A surface that places acids and bases side by side poses a chemical problem: a charge that suits one residue may repel its neighbour, while the nonpolar patches between them call for a close fit in shape. An antibody Fv meets such a surface on the heme-degrading monooxygenase HmoA from Actinomycetes. Every structure and binding effect described here is a computational prediction, not a measurement.

The target, possibly one domain of the full protein, is: MTVFVTVAAKVKPGSGPGFEEAFAKVSATVKGTPGHVSDRLLRDGSDADRFVLLGTWESEEKFRAWEDAPVHREMTVPFREFWAGPVERTIYHLAVDGADAPGAGR

The starting antibody is: VH: QVQLVQSGAEVKKPGASVKVSCRASGYGITSLIISWVRQAPGQGLEWMGWIDGFYLTSDYSQKLQGRVTMTTDTSTNTVYMELRTLQSDDTAVYYCARVKRTYDRGVYWRHLDVWGQGTTVTVSS VL: DVVMTQSPLSLPVTLGQPASISCRSSQSLLLGNGNNDLNWFQQGPGQSPRRLIYKASDRASGVPDRFSGSGSGTDFTLKISRVEAEDVGVYYCMQNLQGRATFGGGTKVEIK

The predicted pose of the binder on its target:
């Protein structure tokens, strides 16, 4: 079952553009990982130093296998230097897709 | 193969702080979650808290909340545990241990599978 | 906090004979996948703890098959089928629900 993974982070002051460049490089290396579907980097509309990394994976099992493997740290260590403090990682399961919701005539 | 090597014994006075190091080899600390467990003389094991070396998140036992801080240094591949406002009943051997995570059918398992050699901290007047 | 209670506190055994250690938790350790979050550790004299059993019954790598764990819910047992001299030490049960571990008080195994 598809999952959505968020990493909510505050980056060091003024380092947003560098973090965006690091994301682009890391995203390129994560492509082709078993179970990886897509990722996006979202900038907070009210705080230029806050971001959400949004990943989509085929399953929680595939994501956790990657997250706990040594290769994960090798791929993602460029992000680590930008963290201003602890980051919040959350795994979401799709509850309802609005595009697939039952329509009229149900 | 992960190995954890801790700093040497410490003698402290009440009211002081101690900072114990736990250096990892075989894996980078950004790949590790490290738990700390202490053992007072003649007593059992008491969990203190853990730190995630990648996300830098941590959780501490209720008893020690406010007195303990865990940090990392990626350049030396080391995790630190600092315990402040020491009292005589903080005299113990302090262990670091790797938390190995495994995921199975909706359940996340946390195993303390590799232990450091321990660090004796003595708090006396 | 989940309270873990071990018995006996001290267990003198004859070499080659079986030993049995009990652990009880204040809350059920049975998880939604049917496994129990109950662990056993061994600590030899002057040594760091070593993991023996996880998931109540699974032996850790390198642990001899004379060690076995059983139980479910709130009541668990560690058995040593034939005690050897190297088995001397203190044994601890542990739960780690939600990552906040608590240990039993320990059982000291000695050769009499």
């Amino acid at each position: 079952m598809t999952v959505f993974v968020t990493v909510a982070a505050k980056v060091k002051p003024g380092s947003g553009p560098g973090f965006e460049e690091a994301f682009a490089k890391v995203s390129a290396t994560v492509k082709g990982t078993p179970g990886h579907v897509s990722d996006r980097l979202l900038r907070d509309g009210s705080d230029a130093d806050r971001f959400v990394l949004l990943g989509t994976w085929e399953s929680e099992e595939k994501f956790r296998a990657w997250e706990d493997a040594p290769v994960h740290r090798e791929m993602t260590v460029p992000f680590r230097e930008f963290w201003a403090g602890p980051v919040e990682r959350t795994i979401y399961h799709l509850a309802v897709d609005g595009a697939d919701a039952p329509g009229a005539g149900r | 193969q992960v190995q954890l090597v801790q700093s040497g014994a410490e003698v402290k006075k009440p009211g002081a702080s101690v900072k114990v190091s736990c250096r990892a080899s075989g894996y980078g600390i950004t790949s590790l979650i490290i738990s700390w467990v202490r053992q007072a003389p003649g007593q059992g094991l008491e969990w203190m808290g853990w730190i995630d070396g990648f996300y830098l998140t941590s959780d501490y036992s209720q008893k020690l909340q406010g007195r303990v801080t865990m940090t990392t240094d990626t350049s030396t591949n080391t995790v630190y545990m600092e315990l402040r406002t020491l009292q005589s009943d903080d005299t113990a051997v302090y262990y670091c241990a790797r938390v190995k995570r495994t995921y199975d059918r909706g359940v996340y398992w946390r195993h303390l599978d590799v232990w450091g050699q321990g660090t004796t901290v003595t708090v006396s007047s | 906090d989940v309270v873990m209670t071990q018995s006996p506190l001290s267990l003198p055994v004859t070499l080659g004979q079986p030993a049995s250690i009990s652990c009880r938790s204040s809350q059920s350790l049975l998880l939604g996948n049917g496994n129990n979050d109950l662990n056993w550790f061994q600590q030899g004299p002057g040594q760091s703890p070593r993991r023996l059993i996880y998931k109540a019954s699974d032996r850790a790598s390198g642990v001899p098959d004379r060690f076995s764990g059983s139980g479910s819910g709130t009541d668990f047992t560690l058995k040593i089928s034939r005690v050897e001299a190297e088995d001397v030490g203190v044994y601890y049960c542990m739960q780690n629900l939600q990552g906040r571990a608590t240990f039993g008080g320990g059982t000291k195994v000695e050769i009499k």

Numbering runs sequentially along each chain, not by an antibody convention. At the start, the heavy chain makes the contacts. CDR-H1 lies against target Pro70, Arg73 and Arg80, CDR-H2 reaches from that helical surface to the strand residues Val7 and Arg89, and CDR-H3 meets target Glu60, Glu61, Arg64 and Asp68. Each candidate is compared with the baseline, the best design up to that point.

The first candidate is heavy-chain S31W, which replaces a small CDR-H1 serine resting against target Arg73. Carrying S31W, the antibody is predicted to be a weaker binder than the baseline. The modelled complex is too uncertain to assign contacts to the tryptophan. An indole can stack against arginine, but may be too bulky here. Serine stays.

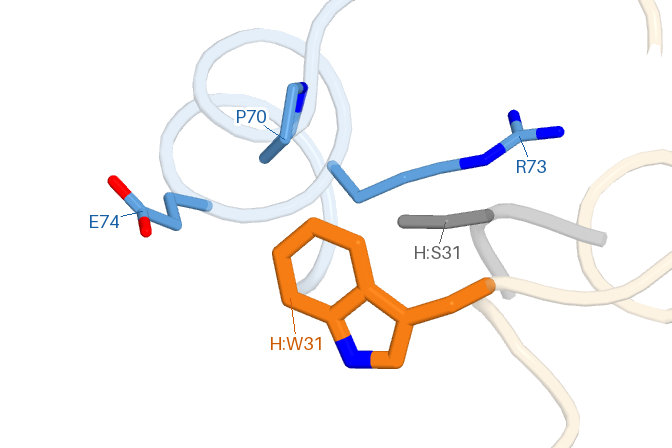
Heavy-chain S31W is shown near target Pro70, Arg73 and Glu74, with the old side chain gray, the new one orange and target residues blue. These views use one predicted model apiece and draw its polar contacts as dashes; the text counts only contacts that most of the models share.

Heavy-chain Phe54, in CDR-H2, lies against target His72, Arg73 and Thr76, and its backbone hydrogen-bonds to Arg80. F54Y adds a hydroxyl to the ring. With F54Y, the antibody is predicted to bind about as tightly. The tyrosine contacts target His72, Thr76 and Trp83 and hydrogen-bonds to Thr76, but loses both arginine contacts. Elsewhere, heavy-chain Arg101 gains a salt bridge to target Glu67, while heavy-chain Tyr108 loses its hydrogen bond to target Asp68. Gains and losses seem to cancel, and phenylalanine is retained.

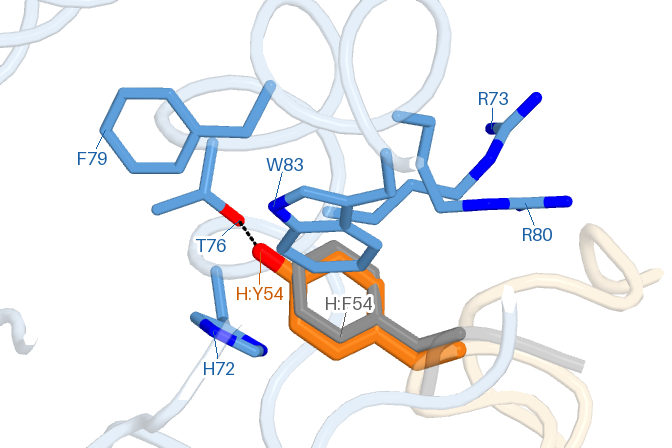
Heavy-chain F54Y is shown with target His72, Arg73, Thr76, Phe79, Arg80 and Trp83.

Two positions along, heavy-chain Leu56 touches target Arg80 and Pro86, and L56F puts an aromatic ring in its place. Incorporating L56F is expected to reduce affinity. No dependable binding arrangement emerges, so the cause is uncertain, though a broad, rigid ring may fit poorly against this target loop. The mutation is dropped.

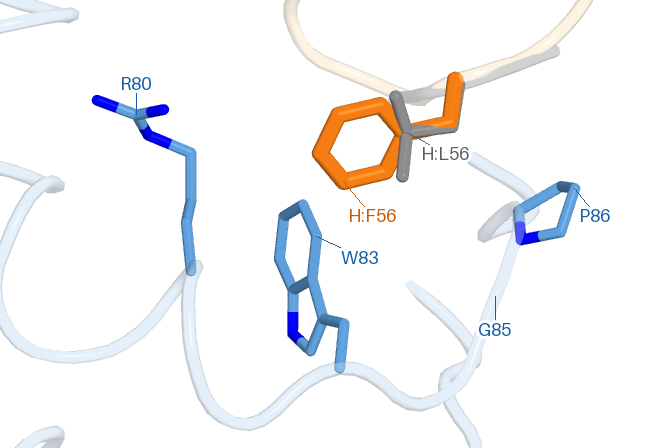
Heavy-chain L56F is shown beside target Arg80, Trp83, Gly85 and Pro86.

Heavy-chain L56V instead shortens the leucine that meets target Arg80 and Pro86. The valine candidate is computed to be a weaker binder than the baseline. Its placement on the target is also unresolved. Valine branches right next to the backbone and may lack the reach this contact needs, so leucine remains.

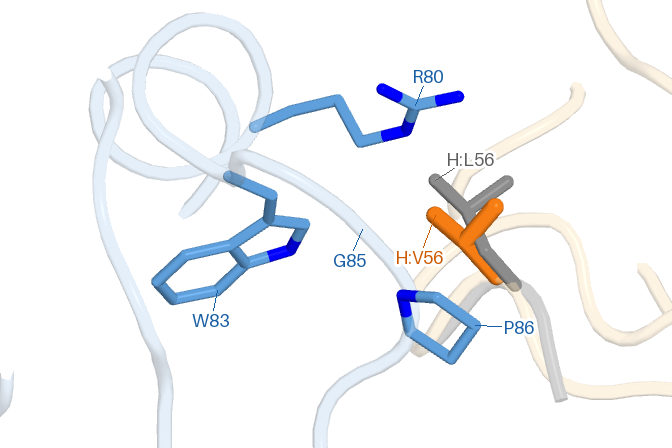
Heavy-chain L56V is shown with target Arg80, Trp83, Gly85 and Pro86.

Heavy-chain L56M offers the same target Arg80 and Pro86 an unbranched side chain. With L56M, the antibody is predicted to bind more tightly. Methionine keeps both contacts and adds target Trp83 and Gly85. Phenylalanine and valine are hydrophobic too, so the likely advantage is shape: a long, flexible chain can follow a surface that a ring or a short branch cannot. L56M enters the baseline.

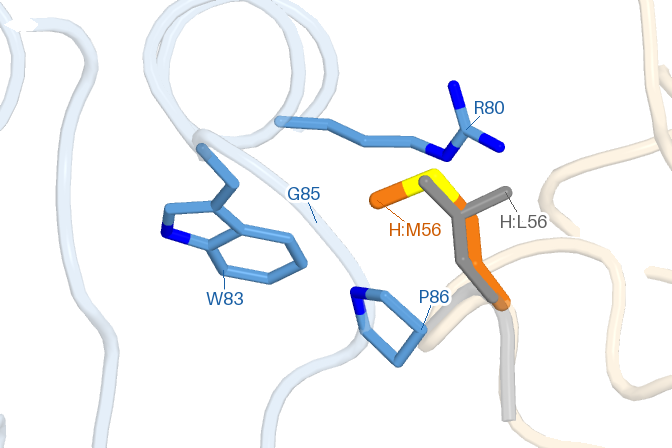
Heavy-chain L56M is shown against target Arg80, Trp83, Gly85 and Pro86.

Light-chain L31Q makes a CDR-L1 position polar, replacing a leucine that has no consistent contact with the target. Incorporating L31Q is predicted to leave affinity essentially unaltered. Glutamine finds no lasting partner either, presumably because the position lies outside the interface. The baseline keeps leucine.

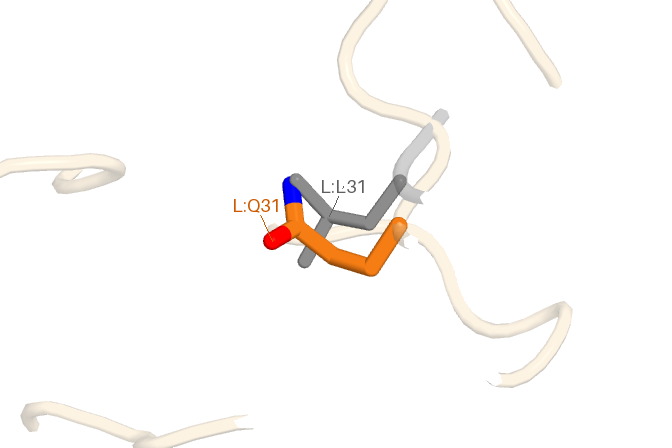
Light-chain L31Q is shown, with no target residue close enough to be drawn.

In CDR-H3, heavy-chain Gly106 only grazes target Glu61, and G106Q gives it a polar side chain. Carrying G106Q, the antibody is predicted to be a weaker binder than the baseline. The glutamine makes no persistent target contact, and heavy-chain Phe54 loses its packing and backbone hydrogen bond with target Arg80. Glycine allows backbone angles that other residues resist, so replacing it may reshape the loop and shift the antibody. Glycine stays.

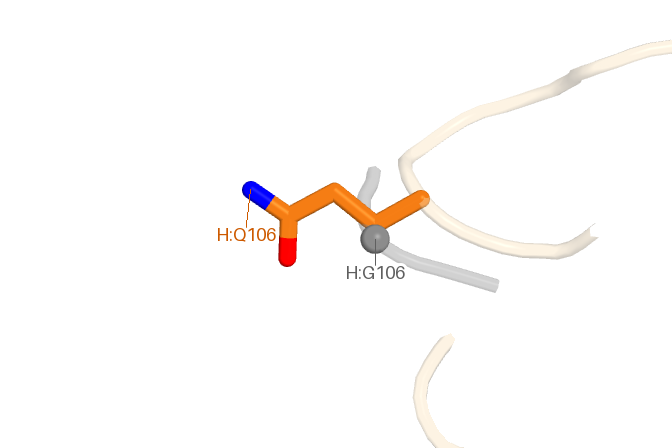
Heavy-chain G106Q is shown, with no target residue near enough to appear.

Heavy-chain Tyr103, also in CDR-H3, lies along target Glu60, Glu61 and Arg64, and in the current baseline it hydrogen-bonds to Glu60. Y103F removes its hydroxyl. With Y103F, predicted binding is about as tight as before. Phenylalanine touches the same residues without the hydrogen bond, which suggests that the ring does the useful work. An exposed hydrogen bond often adds little because water competes for both partners. The mutation is not carried forward.

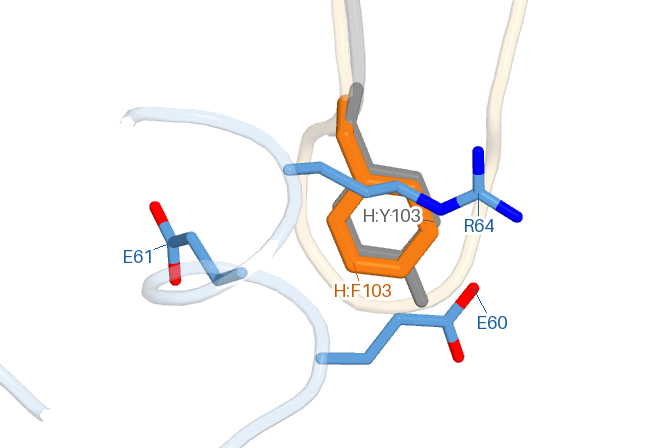
Heavy-chain Y103F is shown alongside target Glu60, Glu61 and Arg64.

Heavy-chain F54L replaces the ring that now contacts target His72, Thr76, Arg80 and Trp83 with an aliphatic side chain. Incorporating F54L is expected to reduce affinity sharply. The model cannot place this candidate reliably. Since tyrosine is tolerated here and leucine is not, the position probably needs a broad, flat aromatic face. Phe54 is kept.

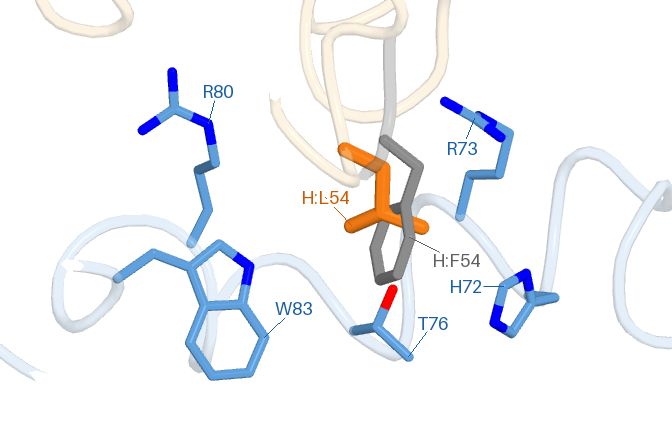
Heavy-chain F54L is shown among target His72, Arg73, Thr76, Arg80 and Trp83.

Heavy-chain I29P changes a CDR-H1 isoleucine that makes no sustained target contact in this baseline. Carrying I29P, the antibody is computed to be a much weaker binder. No trustworthy complex is obtained, and lost target contacts cannot explain the result. Isoleucine may help support the loop, whereas proline restricts the backbone and removes an amide hydrogen. The mutation is discarded.

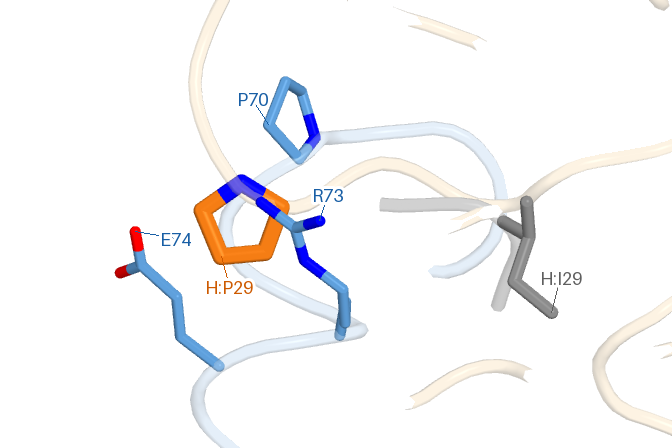
Heavy-chain I29P is laid onto the earlier design's pose, near target Pro70, Arg73 and Glu74.

Nearby, heavy-chain Tyr27 rests on target Pro70, and Y27F takes away its hydroxyl. With Y27F, the antibody is modelled to bind about as tightly. Phenylalanine preserves the contact. Aromatic faces pack well against proline, and the hydroxyl seems dispensable for that. The baseline is unchanged.

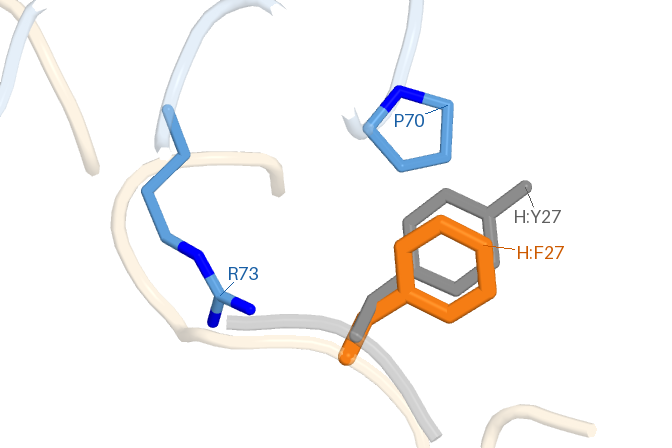
Heavy-chain Y27F is shown with target Pro70 and Arg73.

Heavy-chain G106M returns to the glycine at the edge of target Glu61, this time with a nonpolar side chain. Incorporating G106M is predicted to lower affinity greatly. The way this candidate sits on the target remains undetermined. With both glutamine and methionine unfavorable, the likely problem is added bulk or lost backbone freedom, whatever the polarity. Gly106 remains.

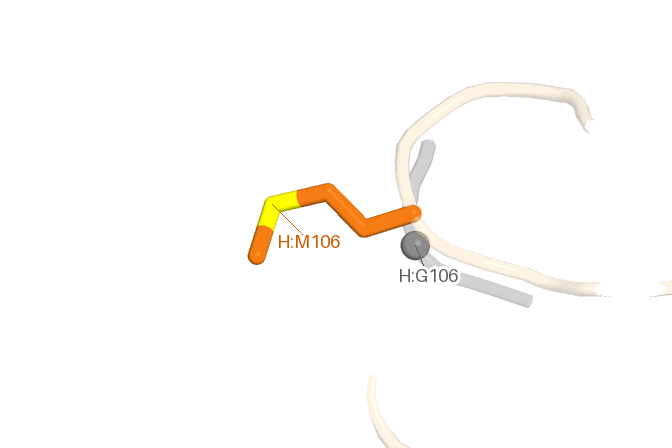
Heavy-chain G106M is shown, with no target residue within drawing range.

Heavy-chain Thr30, in CDR-H1, contacts target Arg80, and T30V swaps its hydroxyl for a methyl group. Carrying T30V, the antibody is expected to be about as strong a binder as the baseline. Valine keeps Arg80 and adds target Val77, while heavy-chain Asp52 gains a salt bridge to target Arg73. However, heavy-chain Phe54 leaves target His72, and heavy-chain Thr72 loses a hydrogen bond to target Arg80. This looks like an even trade, and threonine stays.

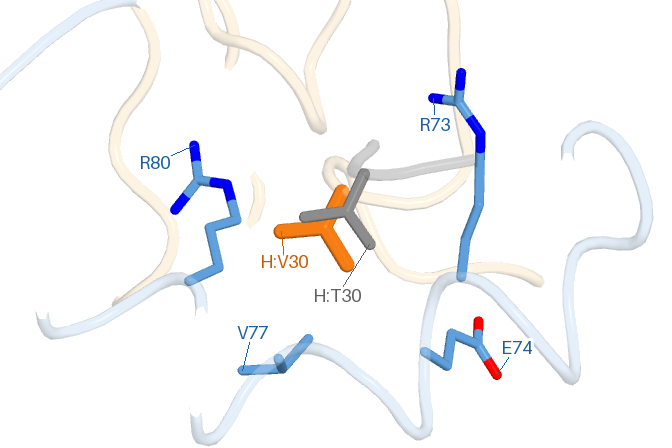
Heavy-chain T30V is shown near target Arg73, Glu74, Val77 and Arg80.

Heavy-chain Tyr55, in CDR-H2, packs against target Val7, Trp83, Val87 and Arg89. It also hydrogen-bonds to target Glu67 and pairs backbone to backbone with Val87. Y55K substitutes a flexible, positively charged side chain. With Y55K, the antibody is expected to bind far less tightly. Its contacts cannot be read with confidence. Lysine could in principle pair with Glu67, but it probably gives up the ring's packing and puts a charge among nonpolar residues and next to Arg89. Tyrosine is retained.

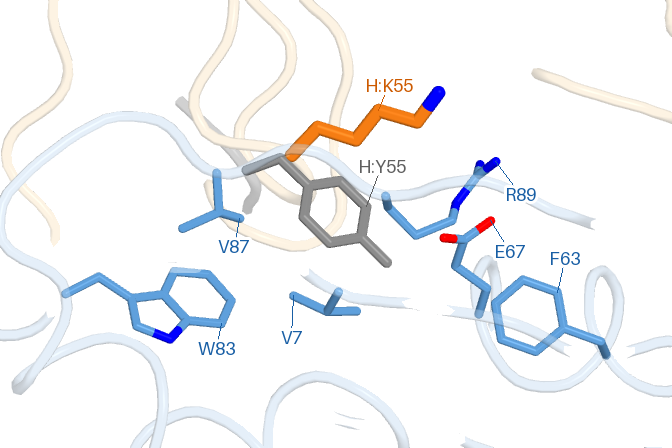
Heavy-chain Y55K is laid onto the earlier design's pose, among target Val7, Phe63, Glu67, Trp83, Val87 and Arg89.

Heavy-chain Gly53, in CDR-H2, hydrogen-bonds to target Arg80 through its backbone, and G53D adds a short acidic side chain. Incorporating G53D is predicted to boost affinity greatly. The aspartate gives up that bond and forms a salt bridge with target Arg73. Heavy-chain Ile29 now touches Arg73 too, and heavy-chain Thr30 moves from target Arg80 to Ala69 and Pro70. Heavy-chain Phe54 loses its backbone bond to target Arg80 and its packing against Trp83. A well-placed negative charge probably anchors Arg73 and lets the loops settle around it. G53D joins L56M in the baseline.

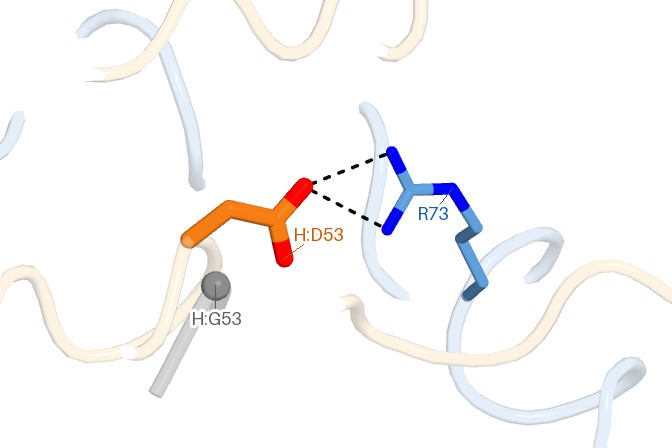
Heavy-chain G53D is shown with target Arg73.

Heavy-chain I29S puts a small polar residue in place of the isoleucine that now leans on target Arg73. Carrying I29S, the antibody is predicted to be a weaker binder than the baseline. Serine holds no steady target contact, heavy-chain Thr30 leaves target Ala69 and Pro70, and heavy-chain Ser31 loses a hydrogen bond to target His72. New packing of heavy-chain Tyr27 on target Pro70 and heavy-chain Phe54 on target Arg73 apparently does not compensate. Together with the proline result, this suggests that isoleucine's hydrophobic bulk helps hold CDR-H1 in shape. Ile29 stays.

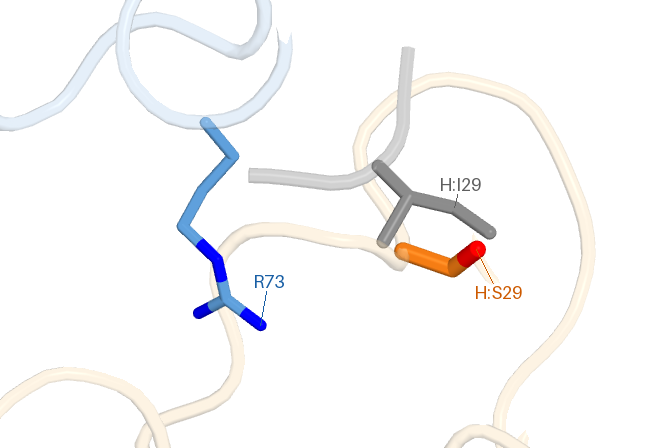
Heavy-chain I29S is shown beside target Arg73.

The best design overall carries heavy-chain G53D+L56M. It is predicted to bind far better than the starting antibody, although its modelled interface is only moderately certain.

Its sequence is: VH: QVQLVQSGAEVKKPGASVKVSCRASGYGITSLIISWVRQAPGQGLEWMGWIDDFYMTSDYSQKLQGRVTMTTDTSTNTVYMELRTLQSDDTAVYYCARVKRTYDRGVYWRHLDVWGQGTTVTVSS VL: DVVMTQSPLSLPVTLGQPASISCRSSQSLLLGNGNNDLNWFQQGPGQSPRRLIYKASDRASGVPDRFSGSGSGTDFTLKISRVEAEDVGVYYCMQNLQGRATFGGGTKVEIK

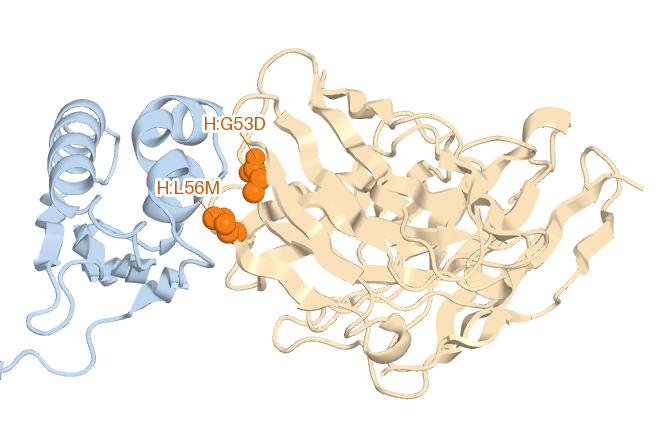
The whole final complex is shown with the target pale blue, the antibody pale orange and the side chains that differ from the start as orange spheres.

For this target, the predictions favor an interface centred on CDR-H2. Heavy-chain position 53 suits an aspartate paired with target Arg73. Position 54 needs an aromatic ring, which in the final model lies against target His72, Thr76 and Phe79. Position 55 favors its tyrosine, packed against target Val7, Val87 and Arg89 and hydrogen-bonded to Glu67, and position 56 prefers a flexible methionine against target Trp83 and Gly85.

Around that core, the predictions favor isoleucine at heavy-chain 29, a small residue at 31 and glycine at 106. Either tyrosine or phenylalanine serves at heavy-chain 27 and 103. Heavy-chain Arg101 forms salt bridges with target Glu67 and Asp68, and heavy-chain Tyr108 contacts target Arg64 and Asp68, though neither is tested by mutation. The heavy-chain changes to avoid, by these predictions, are proline or serine at 29, tryptophan at 31, leucine at 54, lysine at 55, phenylalanine or valine at 56, and a long side chain at 106.